Biochemist: The target is a bacterial zinc finger protein: MGSESMLKEMVCITCPIGCHLTIRQDGEEIEVSGNTCPRGKQYAIAEMTHPTRMLTTTVVIKNAIYHQIPVISSAPIPFDKIEETMKLLKEVVVTAPVHEKDIIVKDIFGLGIDMIASRSMKRVD

The starting nanobody, numbered sequentially along the chain, is: QVQLQESGGGLVQPGGSLRLSCAASGRTDSIHAAGWFRQAPGKGREFVASIYKYSDSTDYTDSVKGRFTISRDNAKNTMYLQMNNLKPEDTATYYCARATSGRDSTSEEGYDHWGQGTQVTVSS

Co-folded model of the target and the binder:
Amino acid sequence: MGSESMLKEMVCITCPIGCHLTIRQDGEEIEVSGNTCPRGKQYAIAEMTHPTRMLTTTVVIKNAIYHQIPVISSAPIPFDKIEETMKLLKEVVVTAPVHEKDIIVKDIFGLGIDMIASRSMKRVD
Amino acid sequence: QVQLQESGGGLVQPGGSLRLSCAASGRTDSIHAAGWFRQAPGKGREFVASIYKYSDSTDYTDSVKGRFTISRDNAKNTMYLQMNNLKPEDTATYYCARATSGRDSTSEEGYDHWGQGTQVTVSS
């Protein structure tokens, strides 16, 4: 009956209309519907071929009850930058106290994306 | 405790240059961001420049962009503010500040350690 294609929905942000887009991907073929203009299709294809995701991980913390503190990206990071970001974060060491939403690494690789603390940790001596 | 000491202030003519230094001592392993603020007579303290530890990302207030440069020497636990093409409106007491967290490096509330200030006066 149907193929095992991937189905995804998104809203086009290239104009004020805000079309609701339906994207079907079957292997490398991408089919877009719901767009009112050609830019909606171009937008959907770009999003499907340059994926991003939020990054959550930990960095080393000193002078806290735990030895690591969780951090999250302030925005989705391009997939091709995730490994480099993880390598950078392995070198990061912070010292308690750290407060939730504190910026741990600012503007990673010039992307305009920060890594921020996702929880607070108090200092212990 | 972190202790901060500014130096390098003084009297200069318009167009001149000064380099401010901020030496940190004590527990400096907790410093995450550093910045300069200034306070002119009769005004509130305003943000000038900041720098982050791990990315070397910098921010400047608009009135000093292109003229001031913040930098740091982690081996000496010292931060610098190079001030070029000084104008009379740059006259103020300049404070260095350090943050153990990175919440907002462009506002006073993001900083928890302050120096005592150094005077910069720009007049003919």

Structural biologist: All the structures and binding outcomes here are computed estimates, and none has been measured.

Biochemist: What does leucine in place of the binder's Gly102, in CDR3, do?

Structural biologist: The prediction hardly moves. Both residues make a backbone-to-backbone hydrogen bond with the target's Ile103, which needs no side chain. Glycine stays.

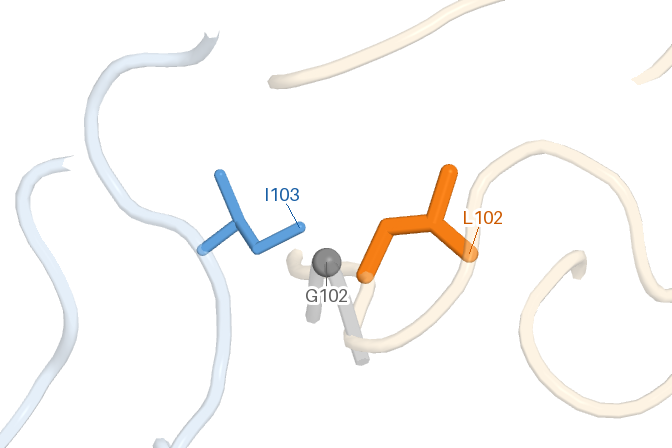
Leucine in place of Gly102 by target Ile103, with the old side chain gray, the new orange and the target blue. Throughout, dashed lines are the polar contacts of just the one model drawn; the text counts only contacts that most of the models share.

Biochemist: And lysine in place of Ser57, in CDR2?

Structural biologist: That is a poorer predicted binder. Serine rests against the target's Lys106, where another positive charge may be unwelcome, though the variant cannot be placed reliably.

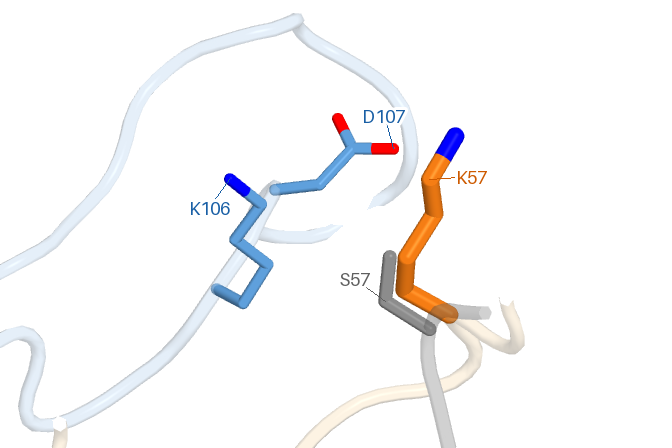
Lysine in place of Ser57, near target Lys106 and Asp107.

Biochemist: Aspartate in place of Ser30, in CDR1?

Structural biologist: It scores about level. Aspartate keeps serine's packing on the target's Thr95 and adds a hydrogen bond to it, without evident benefit, so serine remains.

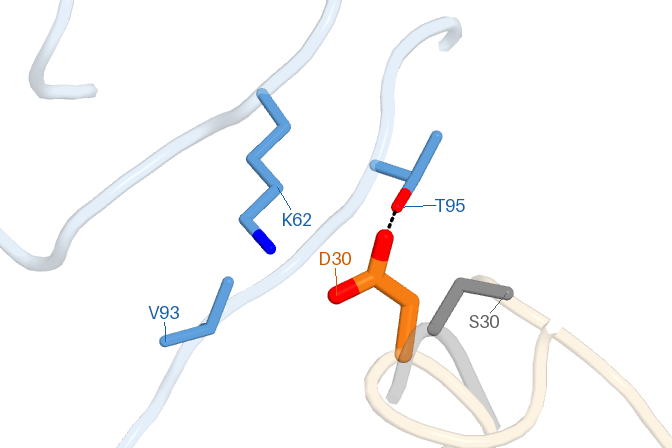
Aspartate in place of Ser30, near target Lys62, Val93 and Thr95.

Biochemist: What about aspartate in place of CDR2's Tyr52, with threonine in place of Gly102?

Structural biologist: The modelled interaction is much the same. Tyrosine lies against target Ile103 and Lys106; aspartate keeps only Lys106, also hydrogen bonding to its backbone. Threonine loses the backbone bond to Ile103, while binder Arg103 gains packing on target Lys101. Gains and losses may cancel, and neither change is kept.

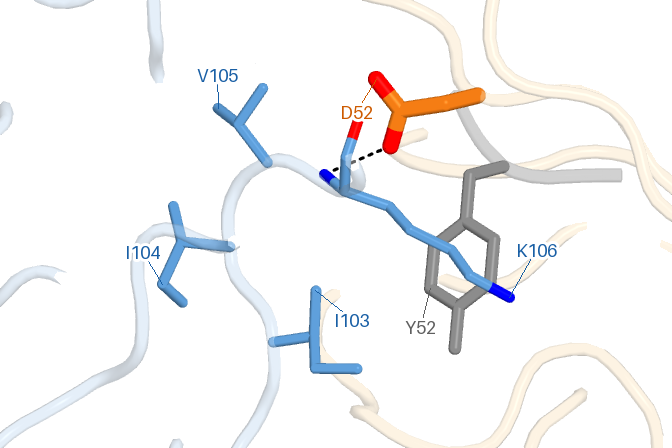
Aspartate in place of Tyr52, beside target Ile103 through Lys106.

Biochemist: Valine in place of Tyr54 in CDR2, and leucine in place of Arg103 in CDR3?

Structural biologist: The pair comes out behind in the prediction, with an uncertain pose. Tyrosine packs against target Val92 and hydrogen bonds to the Val93 backbone, a reach valine probably lacks. Arginine only grazes target Asp102, but its loss could also matter.

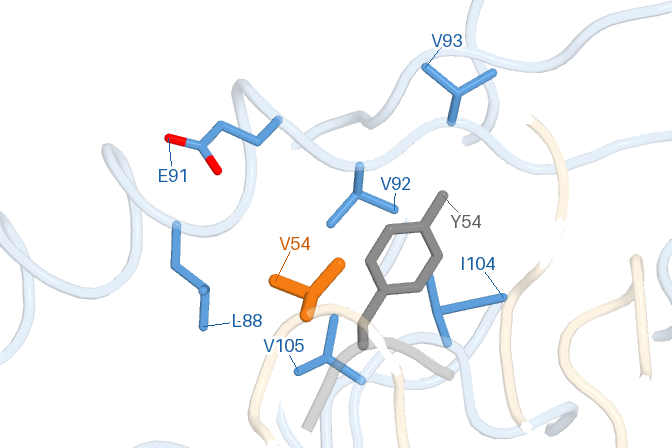
Valine in place of Tyr54, near target Val92 and Val93.

Biochemist: Tyrosine in place of CDR1's His32, plus arginine in place of Tyr52?

Structural biologist: The modelled interaction gets weaker. Histidine packs on target Ile103 and Ile104 and hydrogen bonds to their backbone. Tyrosine may crowd that spot, or arginine may repel target Lys106, but no dependable structure settles it.

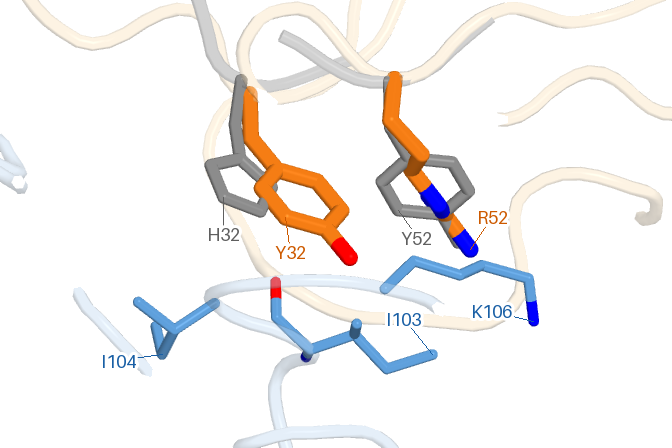
Tyrosine in place of His32 and arginine in place of Tyr52, overlaid on the earlier pose by target Ile103, Ile104 and Lys106.

Biochemist: How about phenylalanine in place of Tyr54, with asparagine in place of CDR3's Ser101?

Structural biologist: They score below the best design so far, and the placement is doubtful. Phenylalanine lacks the hydroxyl that can bond to target Val93, while serine only brushes target Asp102. Either change could be responsible.

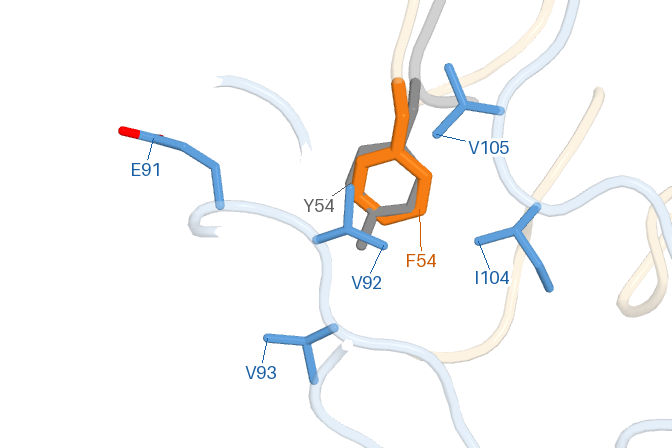
Phenylalanine in place of Tyr54, near target Val92 and Val93.

Biochemist: Isoleucine in place of Ser57 and histidine in place of Asp59, both in CDR2?

Structural biologist: A poorer predicted binder results, without a trustworthy pose. Serine packs on target Lys106 and aspartate just reaches it, so branched bulk or the lost negative charge might hurt.

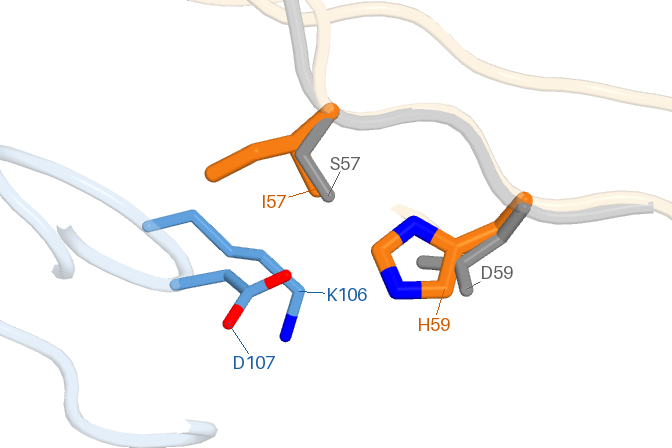
Isoleucine in place of Ser57 and histidine in place of Asp59, overlaid on the earlier pose by target Lys106 and Asp107.

Biochemist: Methionine in place of CDR2's Ser55, with lysine in place of Gly102?

Structural biologist: This round comes out behind in the prediction. Both original residues hydrogen bond to target backbone, serine at Lys106 and glycine at Ile103. Longer side chains might disturb that close approach, but the new arrangement is unresolved.

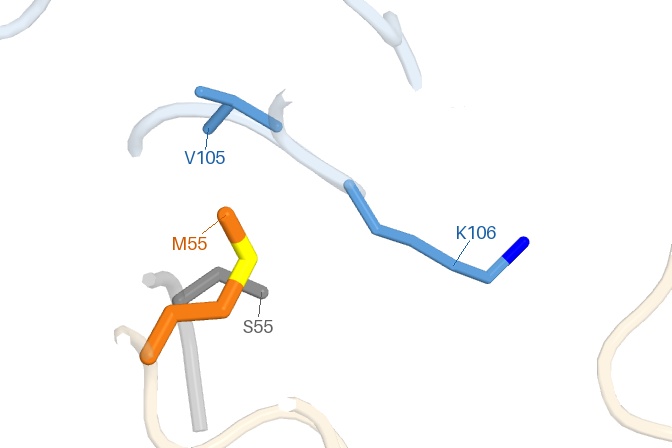
Methionine in place of Ser55, overlaid on the earlier pose by target Val105 and Lys106.

Biochemist: In CDR1, glutamate in place of Arg27 and phenylalanine in place of Asp29?

Structural biologist: The prediction is about even. Arginine hydrogen bonds to target Asn63 but sits near the like-charged Arg123, and aspartate has a backbone hydrogen bond with target Thr95. The variant's pose is too uncertain to explain the tie, so the starting design stands.

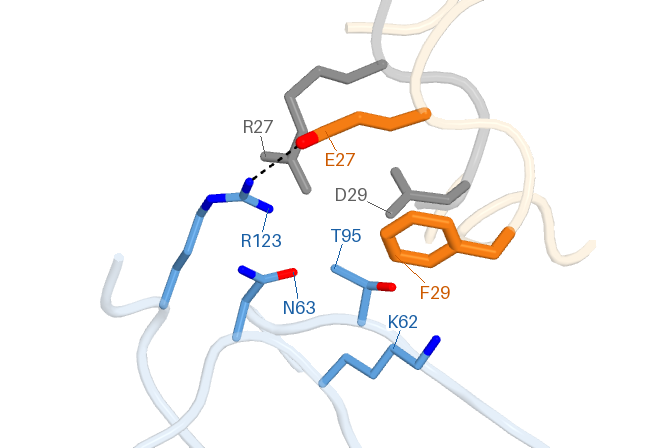
Glutamate in place of Arg27 and phenylalanine in place of Asp29, near target Asn63, Thr95 and Arg123.

Biochemist: Tryptophan in place of Tyr52?

Structural biologist: That is a better predicted binder and becomes the best design so far. It touches the same target residues, Ile103 and Lys106, and its broader ring may cover their nonpolar carbons more fully. The gain comes despite binder Arg27 losing its bond to target Asn63.

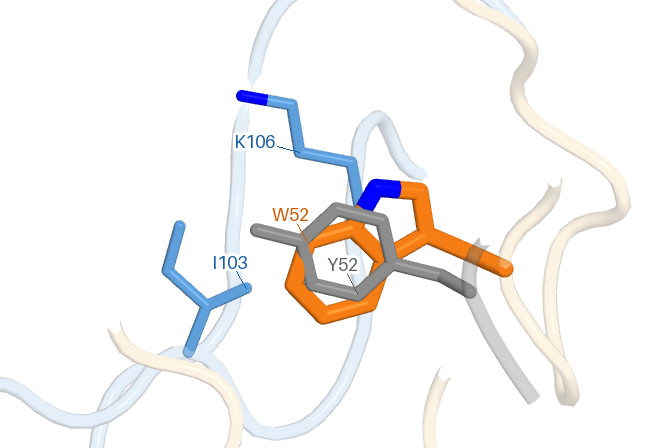
Tryptophan in place of Tyr52, beside target Ile103 and Lys106.

Biochemist: From there, glutamine in place of Tyr54 and leucine in place of Arg103?

Structural biologist: The modelled interaction gets far weaker, and no clear pose emerges. In the best design so far, tyrosine packs on target Val92 and Val105, and arginine forms a salt bridge with target Asp102. Glutamine probably suits the valines poorly, and leucine cannot pair with a charge.

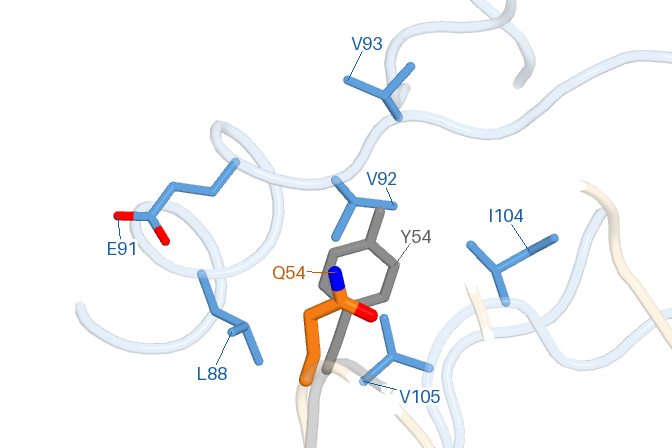
Glutamine in place of Tyr54, near target Val92, Val93 and Val105.

Biochemist: And tryptophan in place of Tyr54?

Structural biologist: It scores about the same. The ring keeps target Val92 and Val105 and adds packing on Glu91 and Val93, but loses the bond to the Val93 backbone. That looks like an even trade, and tyrosine stays.

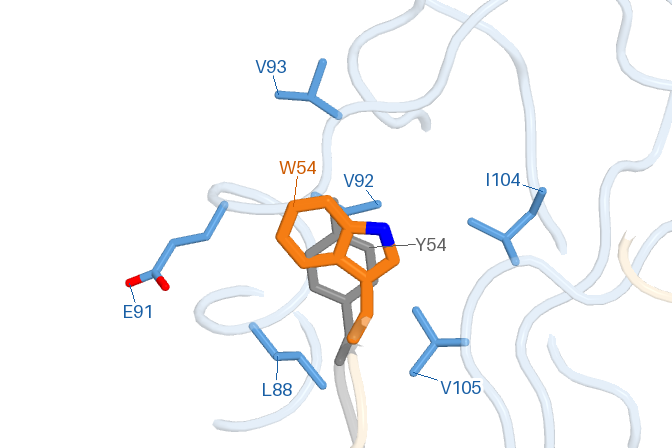
Tryptophan in place of Tyr54, near target Glu91, Val92, Val93 and Val105.

Biochemist: Aspartate in place of Ser57?

Structural biologist: It falls behind in the prediction, with no reliable placement. Serine now touches target Asp107 as well as Lys106. Since either charge fares worse here, this spot may need something small and neutral.

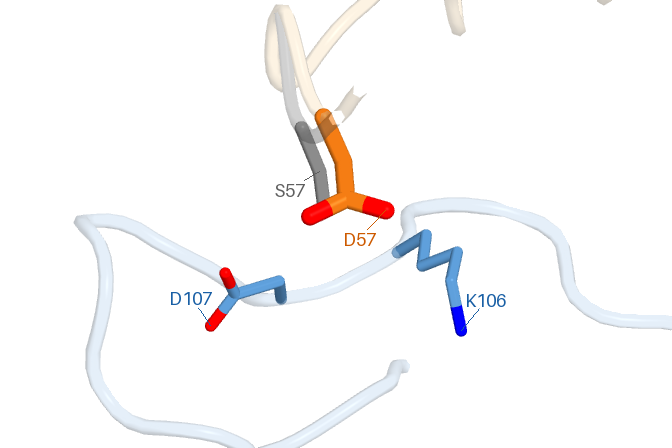
Aspartate in place of Ser57, near target Lys106 and Asp107.

Biochemist: Tyrosine in place of Ser55, with serine in place of Gly102?

Structural biologist: That is a far poorer predicted binder. The backbone bonds to target Lys106 and Ile103 are again at stake. Bulk at position 55 is a plausible cause, but the changes come together and the geometry is unsure.

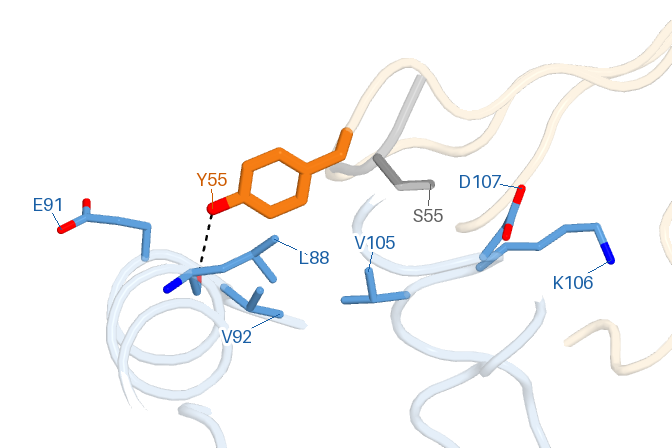
Tyrosine in place of Ser55, near target Val105 and Lys106.

Biochemist: Asparagine in place of His32, together with tryptophan in place of Tyr54?

Structural biologist: The modelled interaction gets stronger, and both carry forward. Histidine, with Trp52 present, packs on target Val94, whereas asparagine hydrogen bonds to the Ile103 and Ile104 backbone. Tryptophan packs as it does alone. Binder Ser101 gains packing and a hydrogen bond with target Asp102, and binder Arg103 meets target Lys101. Since Trp54 alone is neutral, asparagine seems to make the difference, at least alongside it.

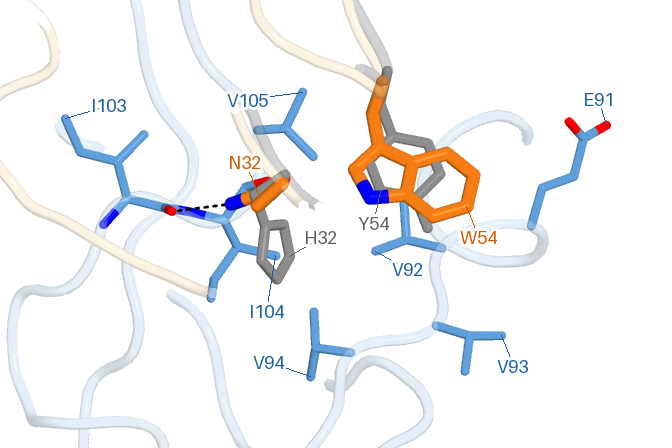
Asparagine in place of His32 and tryptophan in place of Tyr54, near target Val92, Val94, Ile103 and Ile104.

Biochemist: Glycine in place of Ser57?

Structural biologist: It scores far below the best design so far, and its pose is unreliable. Glycine has no side chain to rest on target Lys106 and may loosen the loop, so smallness alone seems insufficient.

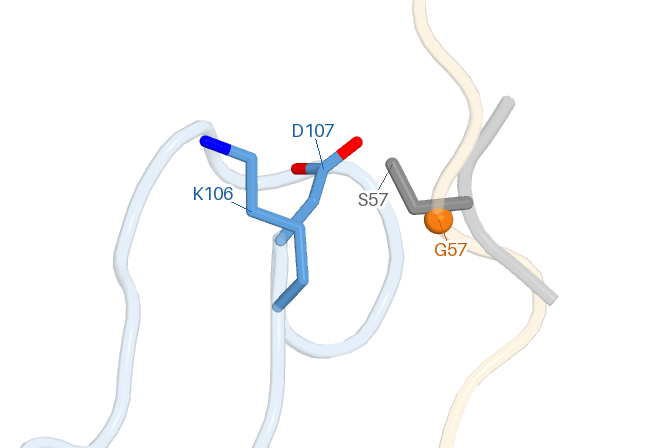
Glycine in place of Ser57, near target Lys106 and Asp107.

Biochemist: Arginine in place of Ser30, with leucine in place of Gly102?

Structural biologist: This comes out far ahead in the prediction, and both are kept. The pose shifts. Where serine touches target Thr95, arginine lies along Lys62 and Val93, despite sharing the lysine's charge. Leucine preserves the backbone bond to target Ile103. Binder Asn32 switches its bonding to the target's Val93 backbone, Trp52 gains target Ile104, Trp54 gains target Leu88, and Arg27 no longer sits near target Arg123. Leucine alone is neutral in the starting design, which hints at arginine, but neither is isolated in this background.

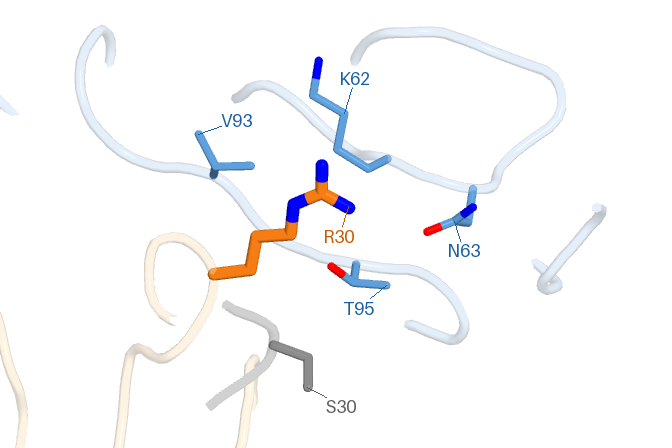
Arginine in place of Ser30, near target Lys62, Val93 and Thr95.

Biochemist: Which design is best overall?

Structural biologist: That one, a far better predicted binder than the start, with a confidently modelled interface: QVQLQESGGGLVQPGGSLRLSCAASGRTDRINAAGWFRQAPGKGREFVASIWKWSDSTDYTDSVKGRFTISRDNAKNTMYLQMNNLKPEDTATYYCARATSLRDSTSEEGYDHWGQGTQVTVSS

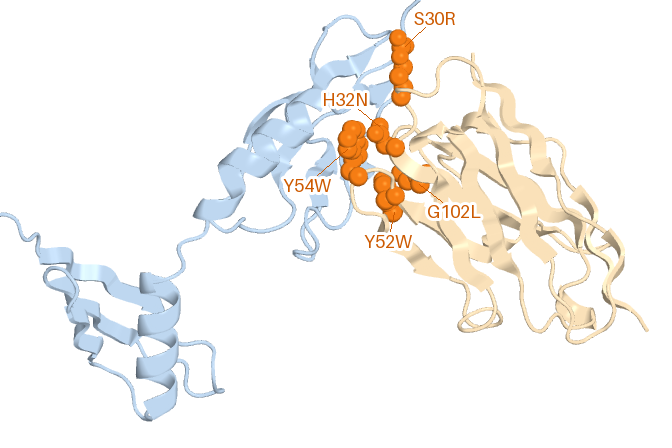
The final complex, target pale blue and binder pale orange, with side chains that differ from the start as orange spheres.

Biochemist: So what does this target want from a binder?

Structural biologist: The predictions favor large aromatic rings on its nonpolar surfaces: Trp52 against target Ile103, Ile104 and Lys106, and Trp54 against Leu88, Glu91, Val92 and Val105. They also favor hydrogen bonds to exposed target backbone, from binder Asn32 to Val93, Ser55 to Lys106, Thr100 to Thr95, Arg103 to Glu100, and Leu102's own backbone to Ile103. Binder Ser101 bonds to target Asp102, and Arg30's long chain packs on target Lys62 and Val93.

Position 57 does best with serine, so avoid charge or glycine there. Bulk at 55, smaller residues at 54 and leucine at 103 also look unfavorable, though that evidence comes only from paired changes.